The target was a flavin reductase from Micromonospora, with this sequence: MADAVIHAPTRPTWLCRACGSPWPCLTRKRQLKVLFQCDAVRMRRHLVRYLADASADLGESSTRQLTERLLGWCDRPLPRPP

The starting antibody Fv, numbered sequentially along each chain, was: VH: EVQLVQSGAELKKPGESLKISCKASGYSFTYFDIVWVRQMPGEGLEWMGSIDTGTSYTRYSLSFEGRVTFSVDKSTTTAYLQWSSLKVSDSAIYYCARWTPGPDPDANGDPWGQGTLVTVSS VL: DIVMTQSPSSLSASVGDRVTITCRASQSTFSEVNWYQQKPGKAPKVLIYADDFLQSGIPSRFSGSGSGSHFTLTISSLQPEDFATYYCQETFNASSYTFGQGTKVEIK

Backbone model:
Amino acid sequence: MADAVIHAPTRPTWLCRACGSPWPCLTRKRQLKVLFQCDAVRMRRHLVRYLADASADLGESSTRQLTERLLGWCDRPLPRPP
Amino acid sequence: EVQLVQSGAELKKPGESLKISCKASGYSFTYFDIVWVRQMPGEGLEWMGSIDTGTSYTRYSLSFEGRVTFSVDKSTTTAYLQWSSLKVSDSAIYYCARWTPGPDPDANGDPWGQGTLVTVSS
Amino acid sequence: DIVMTQSPSSLSASVGDRVTITCRASQSTFSEVNWYQQKPGKAPKVLIYADDFLQSGIPSRFSGSGSGSHFTLTISSLQPEDFATYYCQETFNASSYTFGQGTKVEIK
Repeated sequence: MADAVIHAPTRPTWLCRACGSPWPCLTRKRQLKVLFQCDAVRMRRHLVRYLADASADLGESSTRQLTERLLGWCDRPLPRPP
Repeated sequence: EVQLVQSGAELKKPGESLKISCKASGYSFTYFDIVWVRQMPGEGLEWMGSIDTGTSYTRYSLSFEGRVTFSVDKSTTTAYLQWSSLKVSDSAIYYCARWTPGPDPDANGDPWGQGTLVTVSS
Repeated sequence: DIVMTQSPSSLSASVGDRVTITCRASQSTFSEVNWYQQKPGKAPKVLIYADDFLQSGIPSRFSGSGSGSHFTLTISSLQPEDFATYYCQETFNASSYTFGQGTKVEIK
């Protein structure tokens, strides 16, 4: 039942619609790792689509930070659930 | 049950305005976009654009930018598609669909509304 | 905008046949592709999303594959209820999300 709530981004702010955290939130990262069976290459391919939109919405100064935010977590273990 | 129910068929004349609706039920309305798709008679599907139902942020395809307006009413969980001045070439079926980009089963056009037939003729 | 070109525009096949519909993107990108089925007088129904994920409730005879600029929908054993028009859709750029022109599948 928890997986029924998709943690999707808001536009133009790129916060999570469900929890308000910067997107992708921890829940979304978990969702994506399950959906892609932890395939970091495929997750990054999926997420790269958001870079142009997010860069335009959030501004130039966030390009390097935005790439790390959207893609940098894909090949790392996530924090355990509380 | 997750549903999108669209307003009924419209018969209009060129130059008239029109606002059609897409009423959502059975899910958290602001968690998903609403998208609009046109299908002209005997032709394929055309993406018109999307609206973030929580913020009202809109994205229009180039073919429709400046031609239509998307809006939402969060209190009635209803999305709207409107024209200020209809043309005969606007005659088509218009679908709304629930949408969020991603690899999720509920996010890629599930559900669609039943469609609204708009006929514009003199 | 990305142009999505489907082939063939129409096809005729027998029950039990393996059917393949292809979709070519005008740009080689990290585009992910959805596939839809539409029967006359009905709204479209998603079959495949994100290239190769099968939508809940869709029979396993439907599968998607491809990457870059070439994508396919395969129906492994065509059934009478599969008579419909099929559309691909690119989901790379949220401002375009272009559909292919459609492929009409006729039984027999």

All structures and outcomes described here were computed, and none was measured in an experiment.

Judged against the starting design, heavy-chain Asp104Ser conferred greatly diminished predicted binding. In CDR-H3, the aspartate had rested against the target's Ile6 and formed a salt bridge with its Arg28. Serine hydrogen-bonded to Arg28 and made a backbone hydrogen bond to target His46, but the Ile6 contact disappeared, as did a hydrogen bond from heavy-chain Tyr57 to target Arg11. A neutral hydroxyl was probably a poor substitute for a negative charge beside arginine.

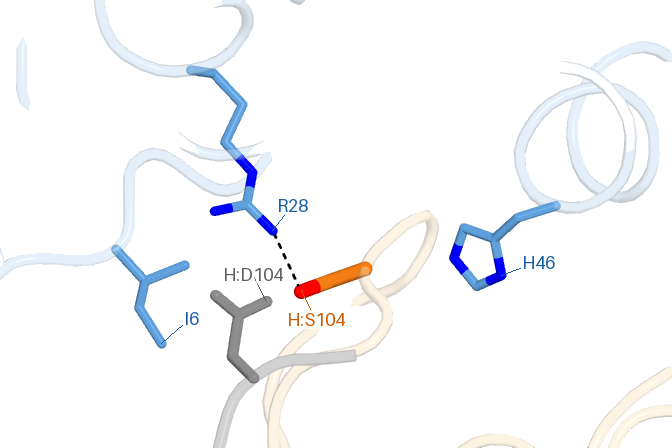
Heavy-chain Asp104Ser, with the old binder laid onto the new pose, showing the old side chain in gray, the new one in orange and target Ile6, Arg28 and His46 in blue. Dashes in these pictures mark polar contacts in a single prediction; some don't hold up in repeat predictions, and the text doesn't count them.

The next mutation was heavy-chain Phe32Leu, and the binder's modelled hold on the target became far looser. This CDR-H1 phenylalanine had leaned on target Ile6 while its backbone hydrogen-bonded to target Arg17. The leucine variant could not be placed reliably, so there were no new contacts to explain the loss.

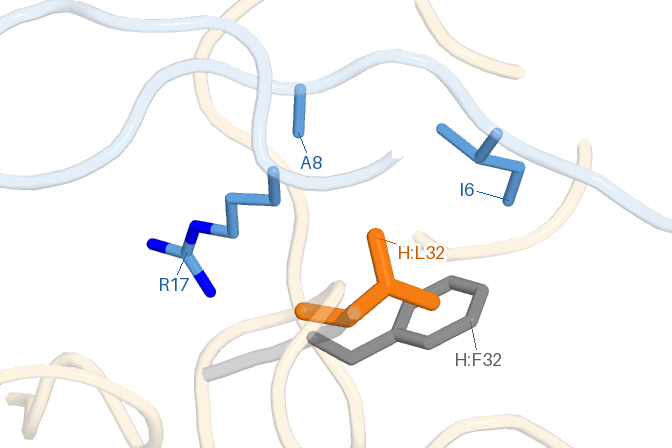
Heavy-chain Phe32Leu beside target Ile6, Ala8 and Arg17.

In the predictions, heavy-chain Thr55Val appeared to compromise binding severely. The threonine, in CDR-H2, had hydrogen-bonded to the backbone of target Arg11, and with valine no dependable bound structure emerged. Valine is nearly the same shape but has no hydroxyl, which suggested that the hydrogen bond mattered.

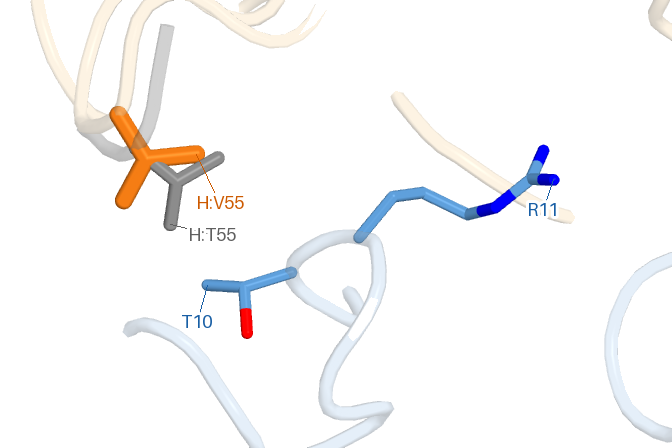
Heavy-chain Thr55Val with target Thr10 and Arg11.

Given heavy-chain Arg59Asn together with light-chain Ala50Ser/Asp52Ser, expected binding dropped. In CDR-H2, asparagine removed a positive charge near target Arg11 but gave up a salt bridge to target Asp53. In CDR-L2, position 50 lost its backbone hydrogen bond to target Arg42, and position 52 traded its salt bridge with that arginine for a hydrogen bond. Any of these losses could have contributed.

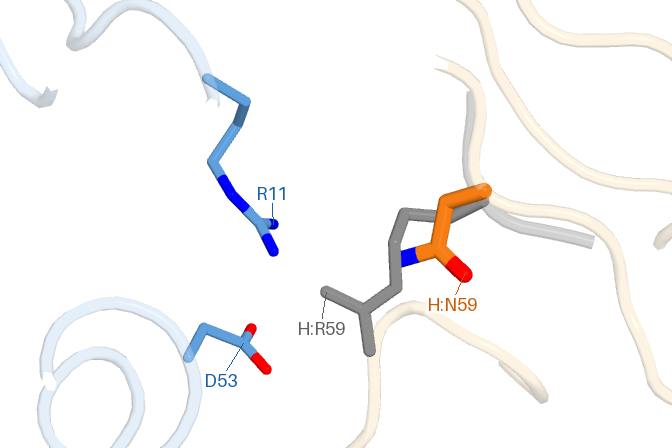
Heavy-chain Arg59Asn with target Arg11 and Asp53.

The model said that heavy-chain Tyr31Arg greatly weakened the interface. The CDR-H1 tyrosine had lain against target Val5, whereas arginine sat against target Arg17 and Ala18. Heavy-chain Tyr57 also lost its hydrogen bond to target Arg11. Exchanging a hydrophobic contact for a positive charge next to another arginine was a plausible cause.

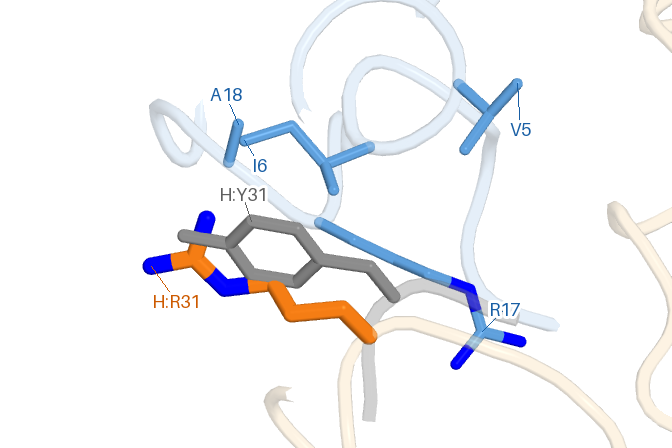
Heavy-chain Tyr31Arg among target Val5, Ile6, Arg17 and Ala18.

Compared with the current lead, still the starting design, heavy-chain Thr100Tyr gave much poorer predicted binding. The CDR-H3 threonine had only grazed target Ala8, and the tyrosine variant had no trustworthy pose. The large ring may have been hard to accommodate among these neighbors, though the contacts did not establish that.

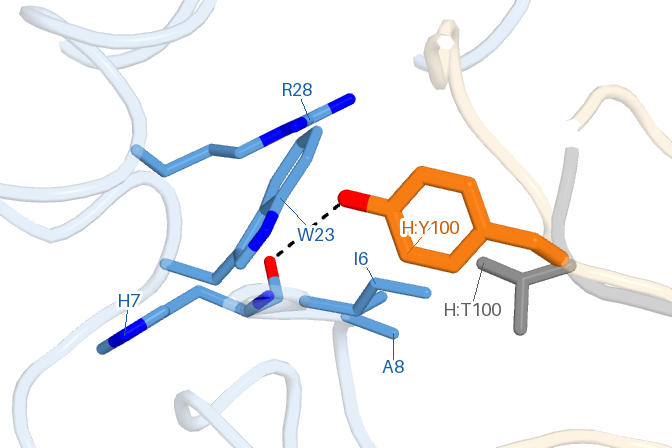
Heavy-chain Thr100Tyr with target Ile6, His7, Ala8, Trp23 and Arg28.

With heavy-chain Asp52Leu, the computed hold on the target was far looser. This CDR-H2 aspartate had hydrogen-bonded to the backbone of target Arg11 and paired with the charge of target Arg17. A leucine side chain can do neither, which likely explained why the variant found no convincing placement.

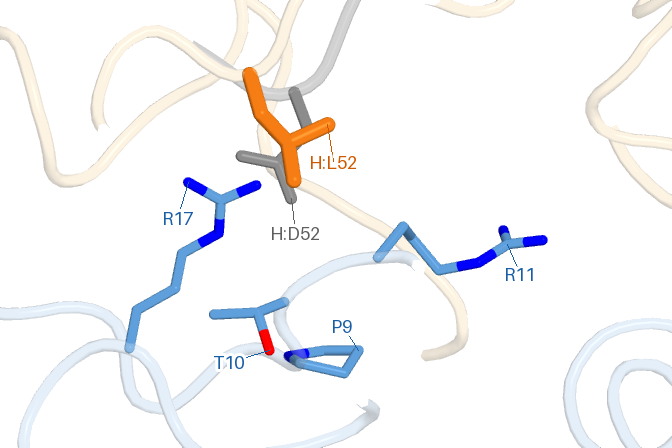
Heavy-chain Asp52Leu near target Pro9, Thr10, Arg11 and Arg17.

Heavy-chain Asp104Leu appeared to compromise modelled binding badly. Leucine could in principle preserve hydrophobic contact with target Ile6, but not the salt bridge to target Arg28, and its complex was too uncertain to interpret. With both a small polar residue and a hydrophobic one faring poorly, the negative charge looked like the important feature.

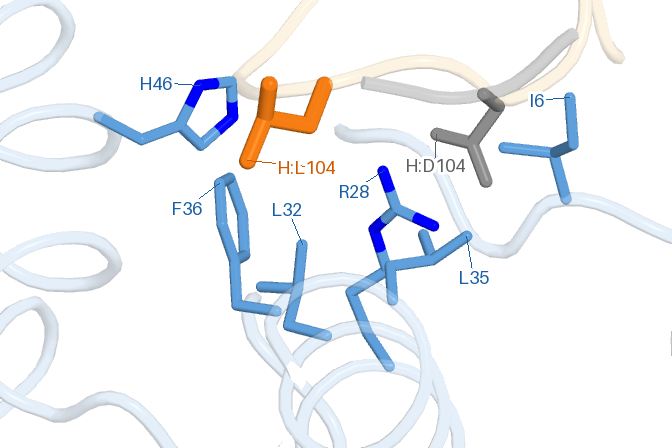
Heavy-chain Asp104Leu, laid onto the earlier design's pose, with target Ile6, Arg28, Leu32, Leu35, Phe36 and His46.

When heavy-chain Phe32Thr/Thr100Tyr was combined with light-chain Phe30Trp, predicted binding fell. Thr32 kept the contact with target Ile6 and the backbone hydrogen bond to target Arg17, and Tyr100 also reached Ile6. In CDR-L1, tryptophan retained the contact with target Val48 and added target Arg45. However, heavy-chain Tyr57 lost its hydrogen bonds to target Arg11 and Asp57. That may have outweighed the extra packing, but no single mutation could be blamed.

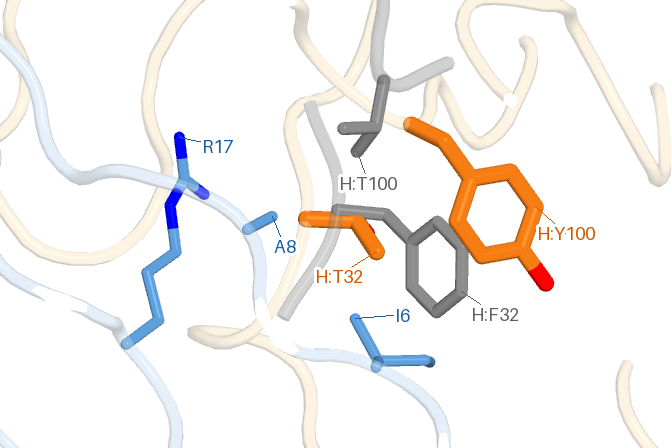
Heavy-chain Phe32Thr/Thr100Tyr with target Ile6, Ala8 and Arg17.

According to the model, light-chain Asp51Ser sharply weakened the interface. The CDR-L2 aspartate had made only glancing contact with target Arg42, and the serine variant could not be positioned with confidence. Direct contacts did not explain so large an effect, although an acid near target Arg42 and Arg45 may have supplied useful electrostatic attraction.

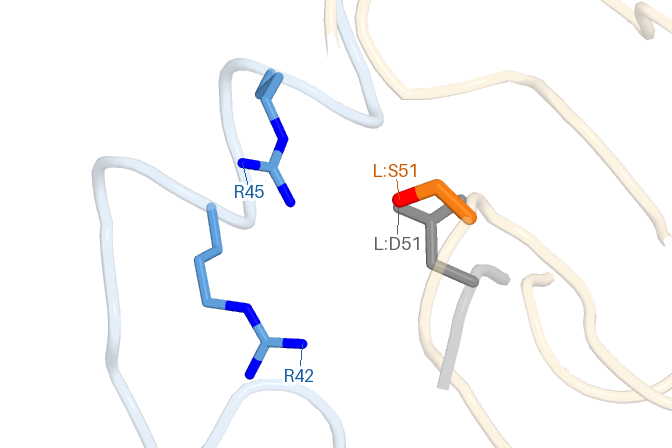
Light-chain Asp51Ser beside target Arg42 and Arg45.

Judged against the still unchanged lead, heavy-chain Thr100Leu conferred improved predicted binding. Where threonine had scarcely met target Ala8, leucine nestled against both Ile6 and Ala8, although light-chain Thr91 lost a hydrogen bond to target Arg49. A flexible aliphatic side chain seemed to suit this nonpolar patch better than a short threonine or a bulky tyrosine. This variant became the current lead.

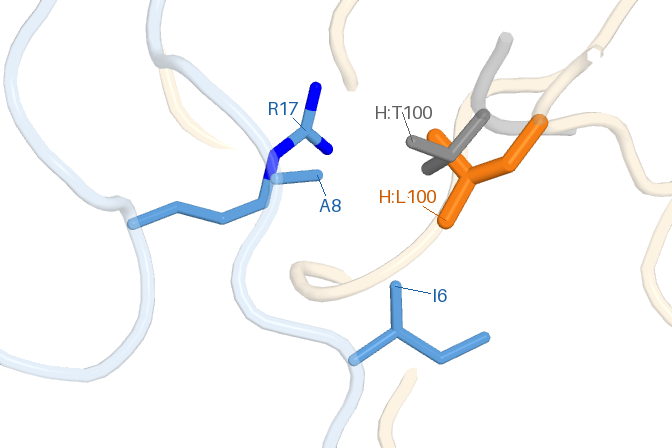
Heavy-chain Thr100Leu with target Ile6, Ala8 and Arg17.

The following step added heavy-chain Gly54Gln, and the modelled hold grew tighter. Glycine at this CDR-H2 position had made no consistent contact. Glutamine lay against target Thr10 and Arg17 and hydrogen-bonded to the Arg17 backbone, so its length and polar tip apparently put an idle position to use. The mutation was carried forward alongside Leu100.

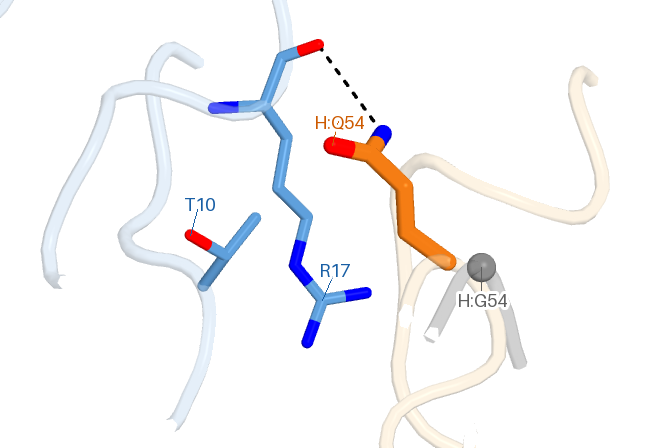
Heavy-chain Gly54Gln with target Thr10 and Arg17.

Heavy-chain Gln54Leu with light-chain Phe30Asp/Phe53Ile appeared to compromise predicted binding severely. Leu54 lost the hydrogen bond to target Arg17 and merely brushed target Thr10. Asp30 exchanged the ring's contacts with target Arg45 and Val48 for packing and a backbone hydrogen bond with target Arg49. In CDR-L2, Ile53 touched target Leu35 instead of Phe36 and Arg42. Heavy-chain Pro103 and light-chain Phe92 also lost touch with target His46 and Val48, respectively. Removing the amide or either aromatic ring could have been responsible, and the current lead stayed as it was.

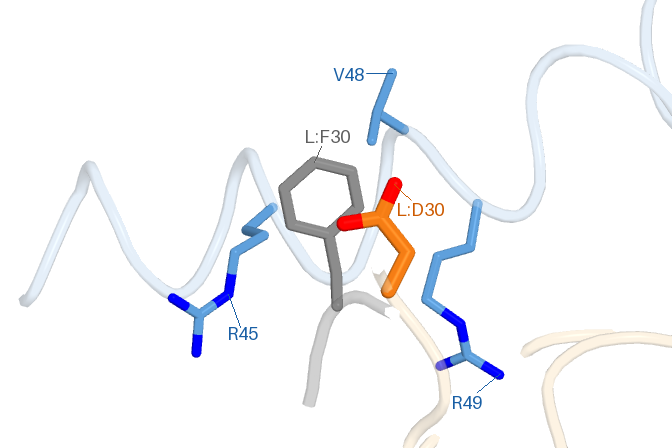
Light-chain Phe30Asp with target Arg45, Val48 and Arg49.

Given heavy-chain Phe32Leu/Arg59Lys and light-chain Asp52Glu, expected binding rose. Glu52 preserved the salt bridge to target Arg42, and light-chain Glu32 gained one to the same arginine. Lys59 made no lasting contact, so both the like-charge encounter with target Arg11 and the salt bridge to target Asp53 vanished. Leu32 only skimmed target Arg17, and both it and heavy-chain Leu100 lost their packing against target Ile6. Heavy-chain Thr55 also lost packing against target Arg11, and heavy-chain Tyr57 its hydrogen bond to target Asp57.

Better charge matching may have offset these losses, but the contacts did not fully explain the gain. All three mutations entered the current lead, including Phe32Leu, which had fared very poorly alone in the starting design. Its effect seemed to depend on the surrounding sequence.

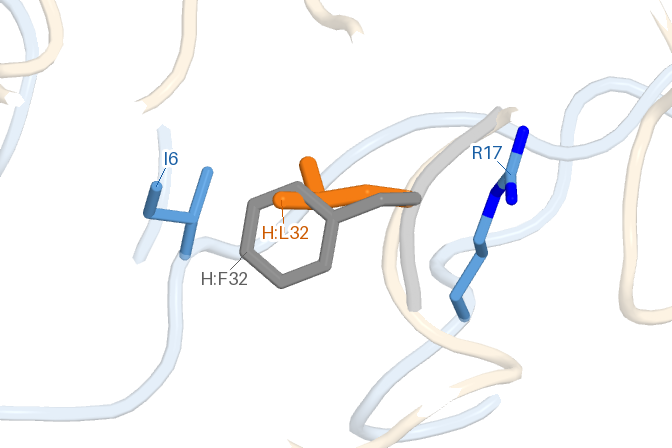
Heavy-chain Phe32Leu with target Ile6 and Arg17.

The model said that heavy-chain Gly102Asn greatly weakened the interface. The CDR-H3 glycine had hardly touched target His46, while asparagine met target Trp23 and Tyr50 and hydrogen-bonded to the latter. Heavy-chain Pro105 and light-chain Phe53 gained contact with target Leu35, but heavy-chain Leu100 and Pro101 came away from target Ala8 and Arg49, respectively. Glycine may have allowed a loop shape that mattered more than the added contacts, and the mutation was not kept.

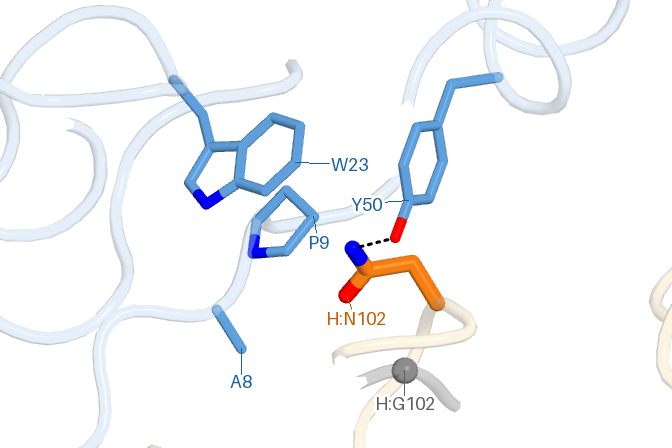
Heavy-chain Gly102Asn, with the old binder laid onto the new pose, near target Ala8, Pro9, Trp23 and Tyr50.

The best design overall carried heavy-chain Phe32Leu/Gly54Gln/Arg59Lys/Thr100Leu and light-chain Asp52Glu. It had a confidently modelled interface and was predicted to bind far better than the starting design. Its sequence was: VH: EVQLVQSGAELKKPGESLKISCKASGYSFTYLDIVWVRQMPGEGLEWMGSIDTQTSYTKYSLSFEGRVTFSVDKSTTTAYLQWSSLKVSDSAIYYCARWLPGPDPDANGDPWGQGTLVTVSS VL: DIVMTQSPSSLSASVGDRVTITCRASQSTFSEVNWYQQKPGKAPKVLIYADEFLQSGIPSRFSGSGSGSHFTLTISSLQPEDFATYYCQETFNASSYTFGQGTKVEIK

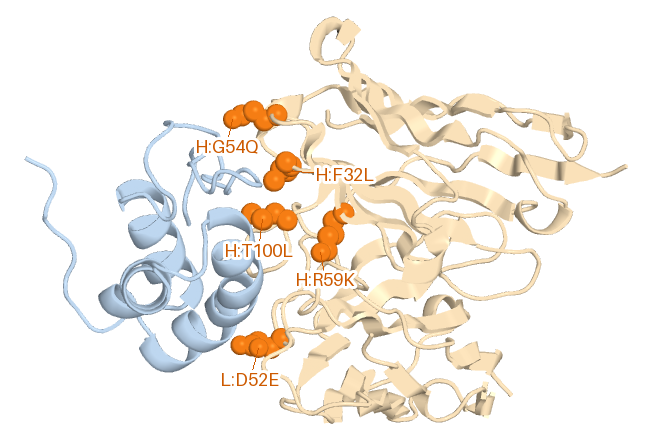
The whole final complex, with the target in pale blue, the binder in pale orange and the side chains that differ from the start as orange spheres.

Above all, the predictions favored acidic side chains facing this target's arginines. In the best design, heavy-chain Asp33 and Asp52 paired with target Arg17, and heavy-chain Asp104 with target Arg28. Light-chain Glu32, Asp51 and Glu52 together engaged the target's Arg42, Arg45 and Arg49. Polar CDR-H2 side chains complemented them, with Gln54 bonding to the target backbone at Arg17, Thr55 to the backbone at Arg11, and Tyr57 also bonding to Arg11.

For packing, the predictions favored an aliphatic leucine at heavy-chain position 100, beside target Ala8. The best design also kept heavy-chain Pro103 against target Leu35 and Phe36, and aromatic rings at heavy-chain position 31 and light-chain positions 30, 53 and 92, against target Val5, Arg45, Phe36 and Arg49, respectively.

They argued against neutralizing the interface acids, replacing the CDR-H2 hydrogen-bonding groups with hydrophobic ones, or putting arginine at heavy-chain position 31. In CDR-H3, they disfavored tyrosine at position 100 and asparagine in place of Gly102, even when those residues made new contacts.